# Side-chain choices for a minibinder against Streptomyces RNA polymerase

How can a small protein grip helices whose surface mixes small alanines, bulky hydrophobic groups and charged side chains? It has to cover nonpolar patches without gaps or crowding, while leaving charges near water or a suitable partner. Here a 73-residue minibinder meets that problem on a sequence from Streptomyces RNA polymerase, possibly a single domain.

Target sequence: MWPVDVHRPGTYAEFEAYVAGAAGRLLHVAVLLTAEPLEEPAAARRLLAGALARTYAQWRRVRRDDPYDHTRRELCAAFARTGRRHHGGRGLLAPLGPLERLVLVLRVYEGVAEEVTAAQLGLPAERVRALCARGVAAVRSREAA

Starting binder: MKITRKSITEKEWEFLMEKFEENEGSLQEIYEADPEGLYRFLKIILRMHKRIFFEFFGDRDGKPTEEDFYKWR

Folding the sequences together gives this model.
């Protein structure tokens, strides 16, 4: 059970390759959540950095079992804890509350199944469905204008 | 080659620590498991941020510098 396996050369290089392949999309996830422009994604970058640190800390276990899903879950959890700090953005989801953003990003942008999203967020599936419908309606109302 | 705290400049360190605000516990956990592993992780994250910055701002109003990168928040 020891940290020696965490810093083995193959494991370290594997994490670097993972980051290179995953960081772009995970940054977009974070930017949608924070409602920042891609050109100035300060809060999104902090969320992603933290999620990657938590992924790396558990890399031995995570590397064998869908590290992208793990990092995304960490990112969403961090956003949920700090969602009230993400005001004043101009991004697509800026009009939505934090929970609606989480549901839309997971359900629509990432294609996560309704029941999986519900379990991840600790909500009844019916609540996820309602939040998703409200968020989609709000986004469509903006585009119709 | 061994990577240590000295492999990271003071400017790089300040930039990185700001990005890991509220995540100090995770960095400490990484450090306690493998101190060199922490510094390797931090350099990976730094390279990631620099790539993003220069991809977005490389063609604007002349070529951005390393100093511009460290002012980007």
């Amino acid at each position: 059970m020891w940290p020696v396996d965490v810093h083995r050369p193959g494991t370290y290089a594997e994490f670097e390759a993972y980051v290179a392949g995953a960081a772009g999309r995970l940054l977009h996830v974070a930017v949608l959540l924070t409602a920042e422009p891609l050109e100035e994604p300060a809060a999104a970058r902090r969320l992603l950095a933290g999620a990657l640190a938590r992924t790396y800390a558990q890399w031995r276990r995570v590397r064998r079992d869908d590290p992208y899903d793990h990092t995304r879950r960490e990112l969403c959890a961090a956003f949920a804890r700090t969602g009230r700090r993400h005001h004043g953005g101009r991004g697509l989801l800026a009009p939505l509350g934090p929970l609606e953003r989480l549901v839309l990003v997971l359900r629509v942008y990432e294609g996560v199944a309704e029941e999986v999203t519900a379990a991840q967020l600790g909500l009844p599936a019916e609540r996820v469905r309602a939040l998703c419908a409200r968020g989609v309606a709000a986004v469509r109302s903006r585009e119709a204008a | 080659m061994k990577i240590t705290r000295k492999s990271i400049t003071e400017k790089e360190w300040e930039f990185l620590m700001e990005k890991f605000e509220e995540n100090e516990g995770s960095l400490q956990e990484i450090y306690e498991a493998d101190p060199e592993g922490l510094y390797r992780f931090l350099k990976i994250i730094l390279r990631m941020h620099k790539r993003i910055f220069f991809e977005f701002f490389g063609d604007r109003d002349g070529k951005p510098t390393e100093e511009d990168f460290y002012k980007w928040r």

All structures and binding effects described here are computed, and none is measured. Each mutant is built from and compared with the template, the best design so far. Changed positions always belong to the binder.

## F to W at position 41

Binder F41, in the third helix, rests against target F15, L52, A53 and Y56. What does a larger ring do here?

Prediction: The mutant is predicted to bind more weakly, and the template stays. No reliable bound structure emerges, so crowding by tryptophan is only a possible explanation.

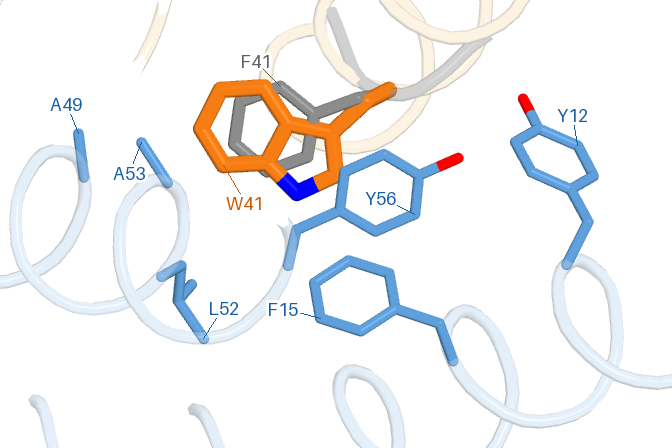
F (gray) to W (orange) at position 41, overlaid on the template's pose, with target residues including F15, L52 and Y56 in blue. Only one of the repeated predictions is pictured each time, with dashes for its possible hydrogen bonds; the description keeps to bonds found in a majority of the models.

## F to N at position 20 and G to Q at position 37

Binder F20 lies over target A49, G50 and A53, while binder G37 grazes target Y12 and Y56. How do two amides fare?

Prediction: The pair underperforms in silico and is dropped. Its placement is uncertain. Lost nonpolar cover at 20 or added bulk at 37 could be responsible.

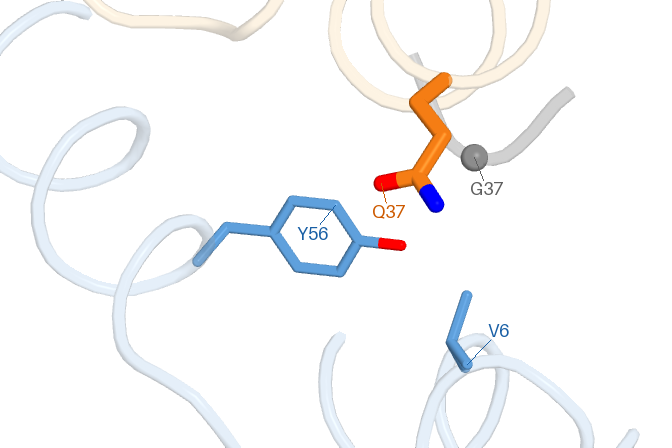
G to Q at position 37, with target V6 and Y56.

## H to Q at position 49

Binder H49 leans on target R45. Can glutamine fill that role?

Prediction: Computed affinity falls, so histidine stays. The mutant cannot be placed with confidence, but a flat ring may suit the arginine better than a flexible amide does.

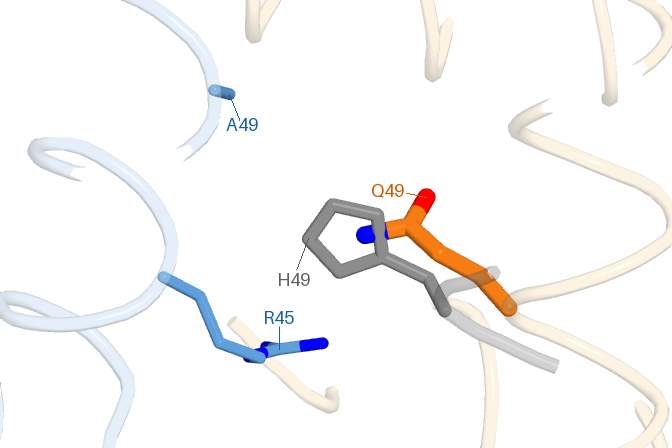
H to Q at position 49, overlaid on the template's pose, with target R45 and A49.

## S to D at position 26

Binder S26, in the second helix, touches target A53. What follows from adding a negative charge?

Prediction: This mutant is predicted to bind far more tightly and becomes the template. D26 lies against target R54 and forms a salt bridge with it. That pairing probably explains the gain, which comes even though binder D34 stops packing against target H7.

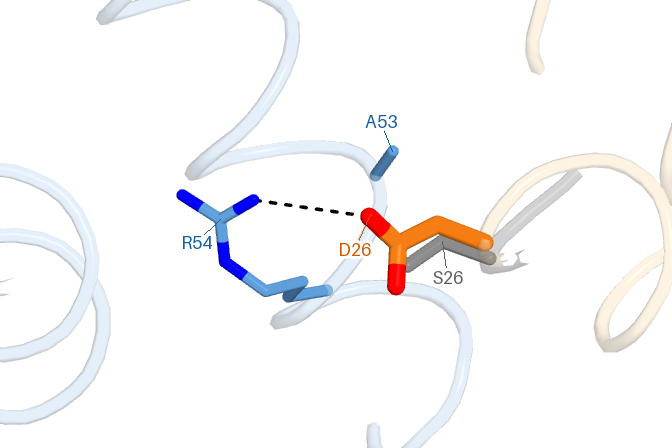
S to D at position 26, with target A53 and R54.

## F to D at position 41

Binder F41 contacts target F15, L52, A53 and Y56. Does aspartate suit this position too?

Prediction: The change is computed to be highly unfavorable and is discarded. There is no dependable pose, but burying a charge among nonpolar groups would likely cost hydration with little in return.

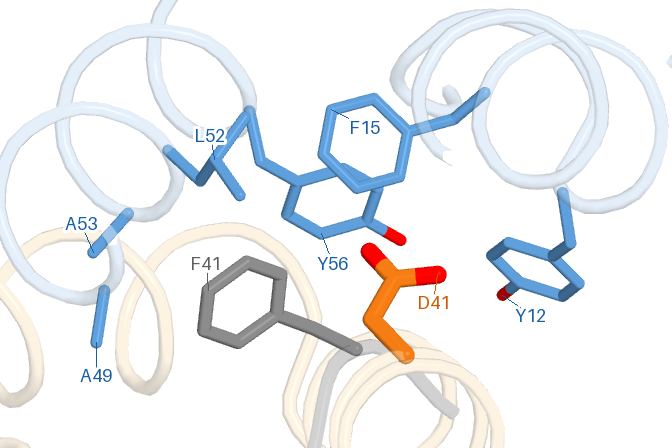
F to D at position 41, overlaid on the template's pose, with target F15, L52 and Y56.

## I to K at position 30

Binder I30, in the second helix, sits against target A53, Y56 and A57. Can lysine's long chain take its place?

Prediction: Modelled affinity falls sharply, and isoleucine stays. The bound arrangement is unresolved. Plausibly, this patch suits a compact hydrocarbon better than a flexible chain with a charged tip.

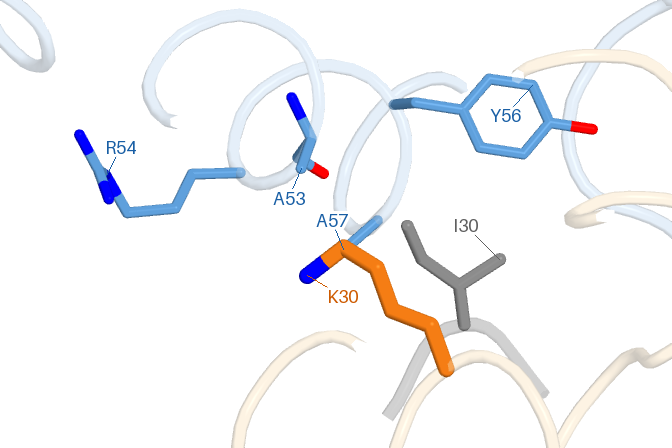
I to K at position 30, overlaid on the template's pose, with target A53, Y56 and A57.

## D to Y at position 34

In the current template, binder loop residue D34 hydrogen-bonds to target Y12. What does tyrosine offer instead?

Prediction: The mutant underperforms in silico and is set aside. Y34 trades that bond for packing against target Y56 and A57. Binder E18 gains a backbone hydrogen bond with target R46, while binder F20 loses target A53. The new contacts apparently do not repay the losses.

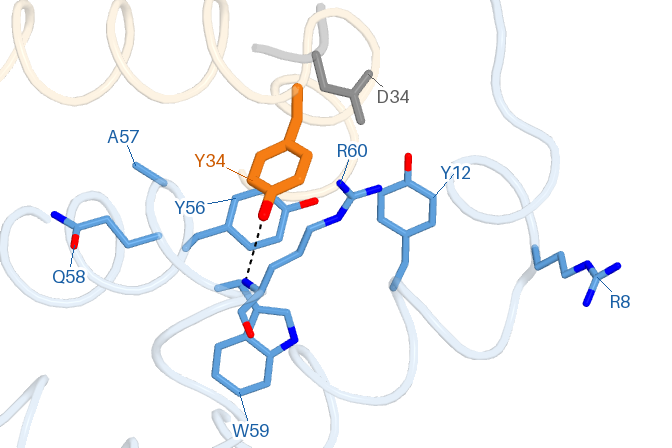
D to Y at position 34, with target Y12, Y56 and A57.

## D to F at position 34

Binder D34 still bonds to target Y12. How does a ring without a hydroxyl compare?

Prediction: Binding is predicted to be much weaker, so aspartate remains. No trustworthy pose is available, though both aromatic results suggest that this loop is better served by a small polar residue.

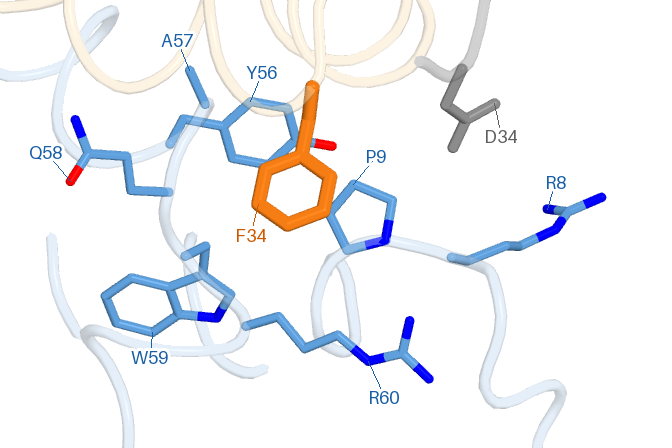
D to F at position 34, overlaid on the template's pose, with target Y56, A57 and W59.

## F to I at position 41

The ring of binder F41 meets target F15, L52, A53 and Y56. Is a branched hydrocarbon a suitable substitute?

Prediction: Isoleucine underperforms by a wide margin in silico and is not kept. Its contacts are uncertain, but the result suggests that hydrophobic character alone is insufficient.

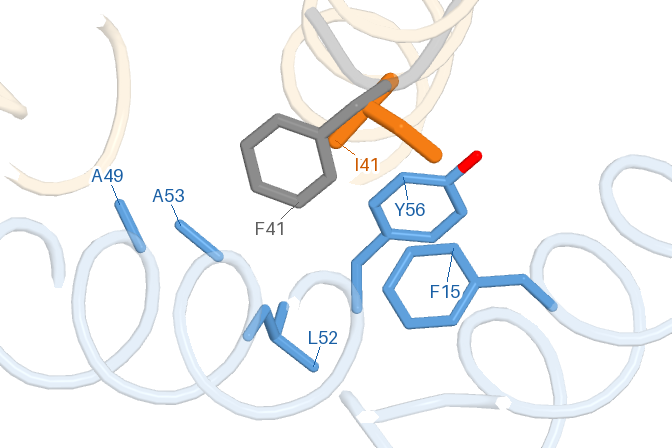
F to I at position 41, with target F15, L52, A53 and Y56.

## M to I at position 48

Binder M48, in the third helix, reaches target V19, A23, L48 and L52. What happens when the chain is branched?

Prediction: Computed affinity falls steeply, and methionine stays. Binder I48 keeps target V19 and picks up A20, but loses A23, L48 and L52. Methionine's length and flexibility probably let it reach between the target helices.

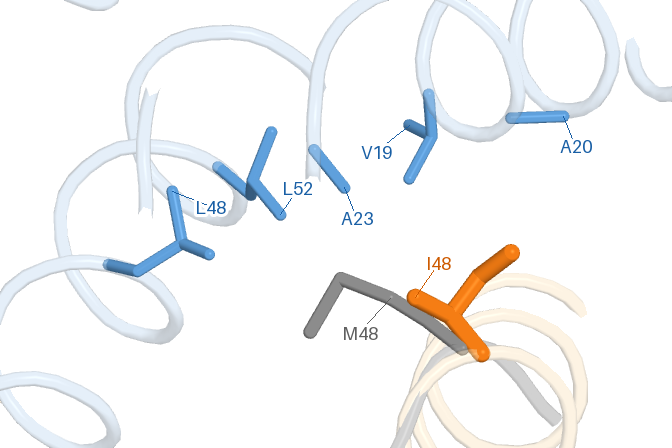
M to I at position 48, with target V19, A20, A23, L48 and L52.

## F to V at position 41

Binder F41 spans target F15, L52, A53 and Y56. How does compact valine fare?

Prediction: Valine is computed to be strongly unfavorable, leaving the template as it is. The complex is not reliably modelled, but valine is presumably too short to bridge this patch.

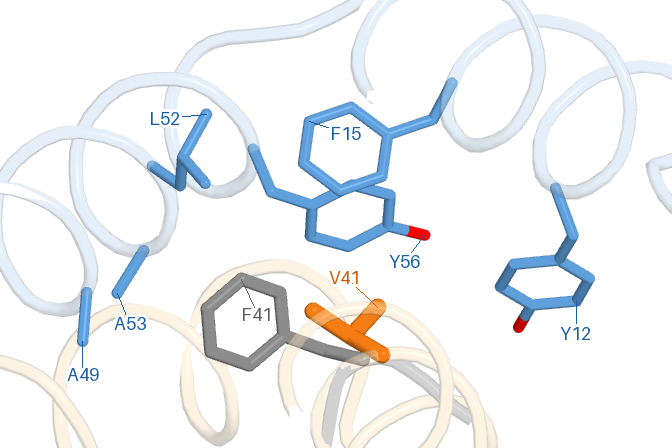
F to V at position 41, with target F15, L52, A53 and Y56.

## F to W at position 41, alongside D26

Binder F41 has the same target neighbors as at the start: F15, L52, A53 and Y56. How does tryptophan behave now that the template carries D26?

Prediction: The mutant is predicted to bind far more weakly and is rejected. Again its placement is unclear, and the double ring may simply be too bulky.

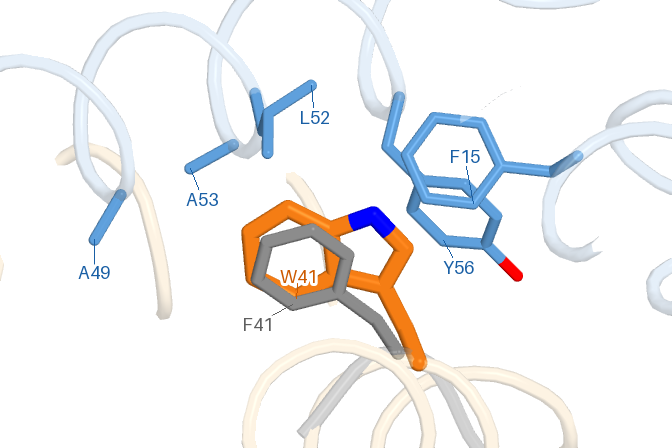
F to W at position 41, overlaid on the template's pose, with target F15, L52 and Y56.

## E to Y at position 18 and F to Y at position 41

Binder E18 forms a salt bridge with target R46, and binder F41 nestles among target F15, L52, A53 and Y56. What do two tyrosines do?

Prediction: Together they underperform heavily in silico, and neither is kept. No firm pose results. Removing the salt bridge or burying a hydroxyl could each be costly, and this mutant cannot separate them.

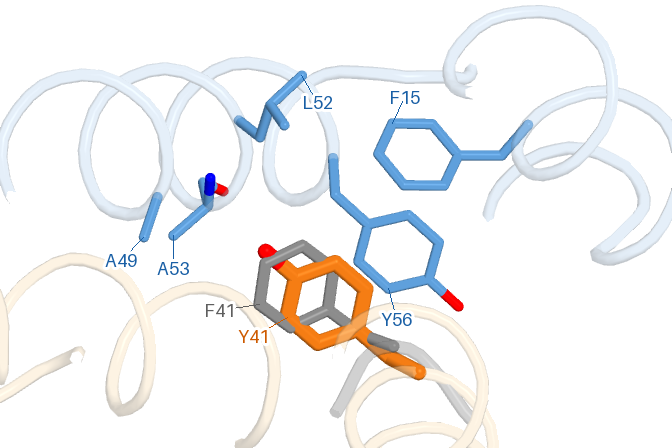
F to Y at position 41, overlaid on the template's pose, with target F15, L52 and Y56.

## K to Q at position 19

Binder K19, in the first helix, lies against target R45, which is also positive. What is the effect of a neutral amide?

Prediction: Modelled affinity rises, and Q19 joins the template. It only brushes target R45, R46 and A49, so the benefit probably comes from relieving charge repulsion.

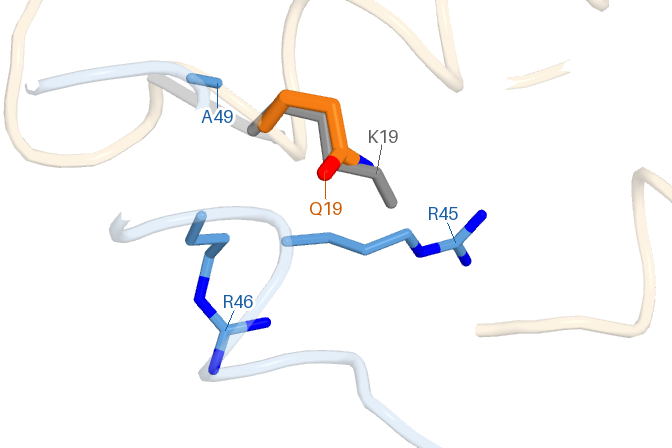
K to Q at position 19, with target R45, R46 and A49.

## F to I at position 41, alongside Q19

Binder F41 still covers target F15, L52, A53 and Y56. Does the updated template accommodate isoleucine?

Prediction: The change is computed to be unfavorable, and phenylalanine stays. This time the contacts can be read: I41 holds target F15 and Y56 but loses L52 and A53. That supports the idea that phenylalanine's shape fits the whole patch.

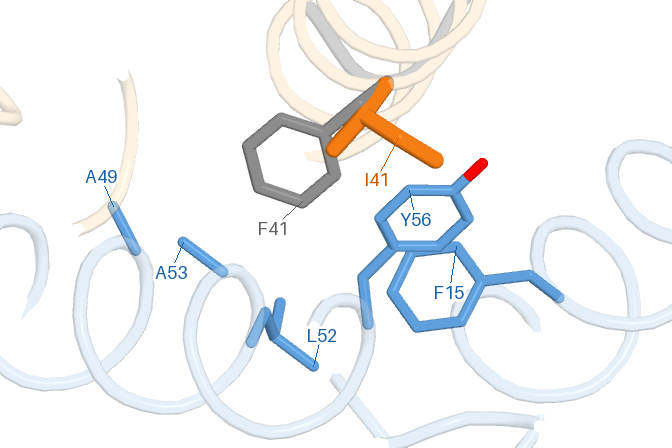
F to I at position 41, with target F15, L52, A53 and Y56.

## F to Y at position 20 and F to A at position 56

Binder F20 covers target A49 and A53, while binder F56 meets target L27, H28 and L38. What comes of adding a hydroxyl to one ring and removing the other?

Prediction: The mutant is predicted to bind much more weakly and is dropped. Y20 touches target A49 and hydrogen-bonds to its backbone, but loses A53. Binder A56 makes no lasting contact. Lost packing at either position could explain the result.

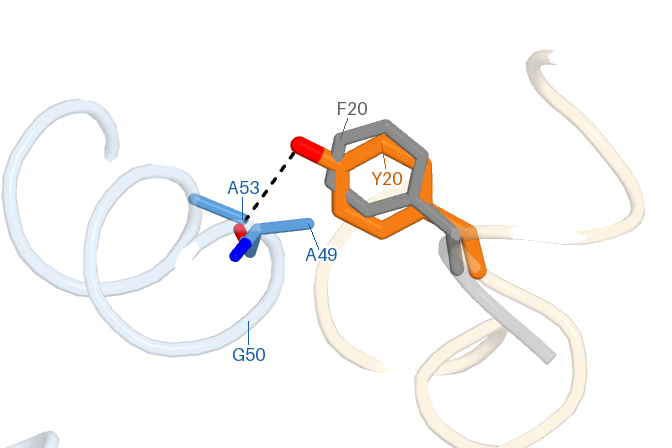
F to Y at position 20, with target A49, G50 and A53.

## E to A at position 29 and F to I at position 56

Binder E29 skims target A57, and binder F56 rests on target L27, H28 and L38. How do two smaller side chains compare?

Prediction: The pair outperforms the template in silico, and both changes carry forward. A29 has no stable target contact, while I56 meets target L38 and E39. Binder R60 gains a salt bridge to target E39, and binder I52 loses target A23. The new bridge may help, but neither change can be credited alone.

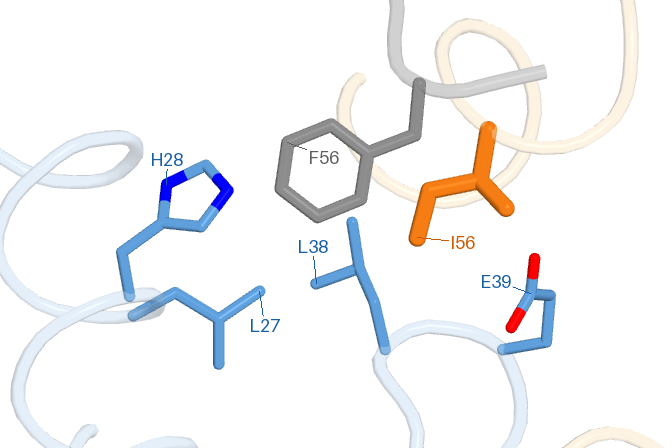
F to I at position 56, with target L27, H28, L38 and E39.

## E to D at position 22

Binder loop residue E22 forms a salt bridge with target R85. Does shortening the acid matter?

Prediction: The change is computed to be favorable and enters the template. D22 makes the same salt bridge, so the contacts do not explain the gain. A shorter chain may give up less freedom on binding.

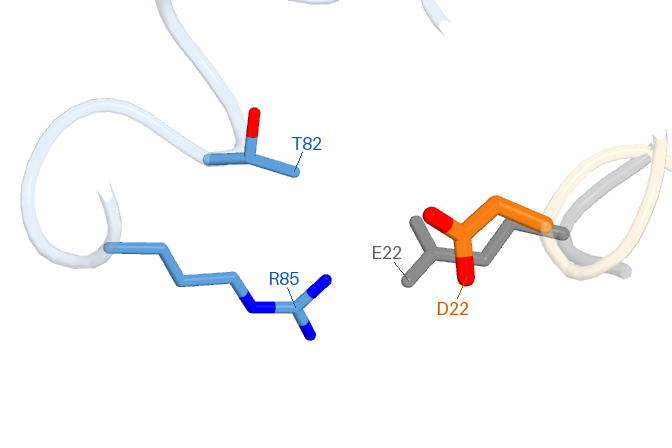
E to D at position 22, with target T82 and R85.

## F to V at position 20

Binder F20, in the first helix, lies across target A49 and A53. Can valine serve against these alanines?

Prediction: Computed affinity falls a long way, and phenylalanine stays. V20 reaches only target A49. Binder N23 gains a hydrogen bond to the backbone of target G50, but binder I30 and R51 lose target A53 and A20, respectively. A broad ring probably covers this shallow surface better and helps seat the binder.

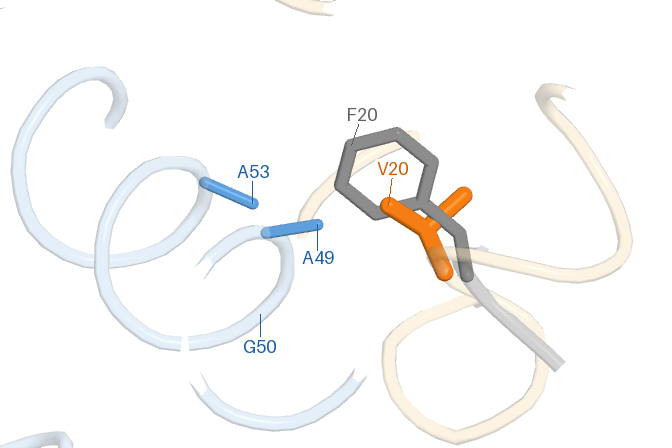
F to V at position 20, with target A49, G50 and A53.

## The final template

The best design overall carries K to Q at position 19, E to D at position 22, S to D at position 26, E to A at position 29 and F to I at position 56. It is predicted to bind far more tightly than the start, and its interface is modelled with confidence.

Final binder: MKITRKSITEKEWEFLMEQFEDNEGDLQAIYEADPEGLYRFLKIILRMHKRIFFEIFGDRDGKPTEEDFYKWR

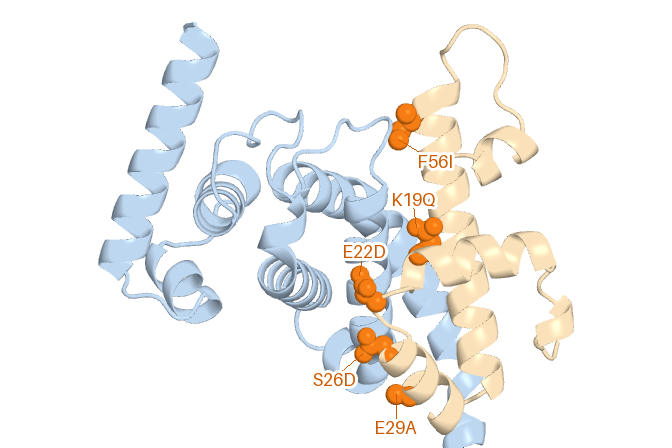
The final complex, with the target pale blue, the binder pale orange and side chains that differ from the start as orange spheres.

## What this target wants from a binder

The predictions favor a closely fitted nonpolar center. At position 41, phenylalanine against target F15, L52, A53 and Y56 is preferred to larger, smaller and charged replacements. Position 48 favors methionine's reach, position 30 favors isoleucine over lysine, and position 20 favors phenylalanine across target A49 and A53. Binder I44, I45 and I52 extend this surface, though none is varied here.

Around that center, the predictions favor complementary charge: aspartate at 26 for target R54, aspartate at 22 for target R85, and neutral glutamine at 19 near target R45. Binder R47 and R60 pair with target E16 and E39 in the model. Aspartate at 34 and histidine at 49 are preferred to their tested replacements, while isoleucine at 56 is supported only together with alanine at 29.

The computed results argue against putting charge into the nonpolar center, shortening the side chains that span it, placing an aromatic ring at 34, or setting a positive residue beside target R45.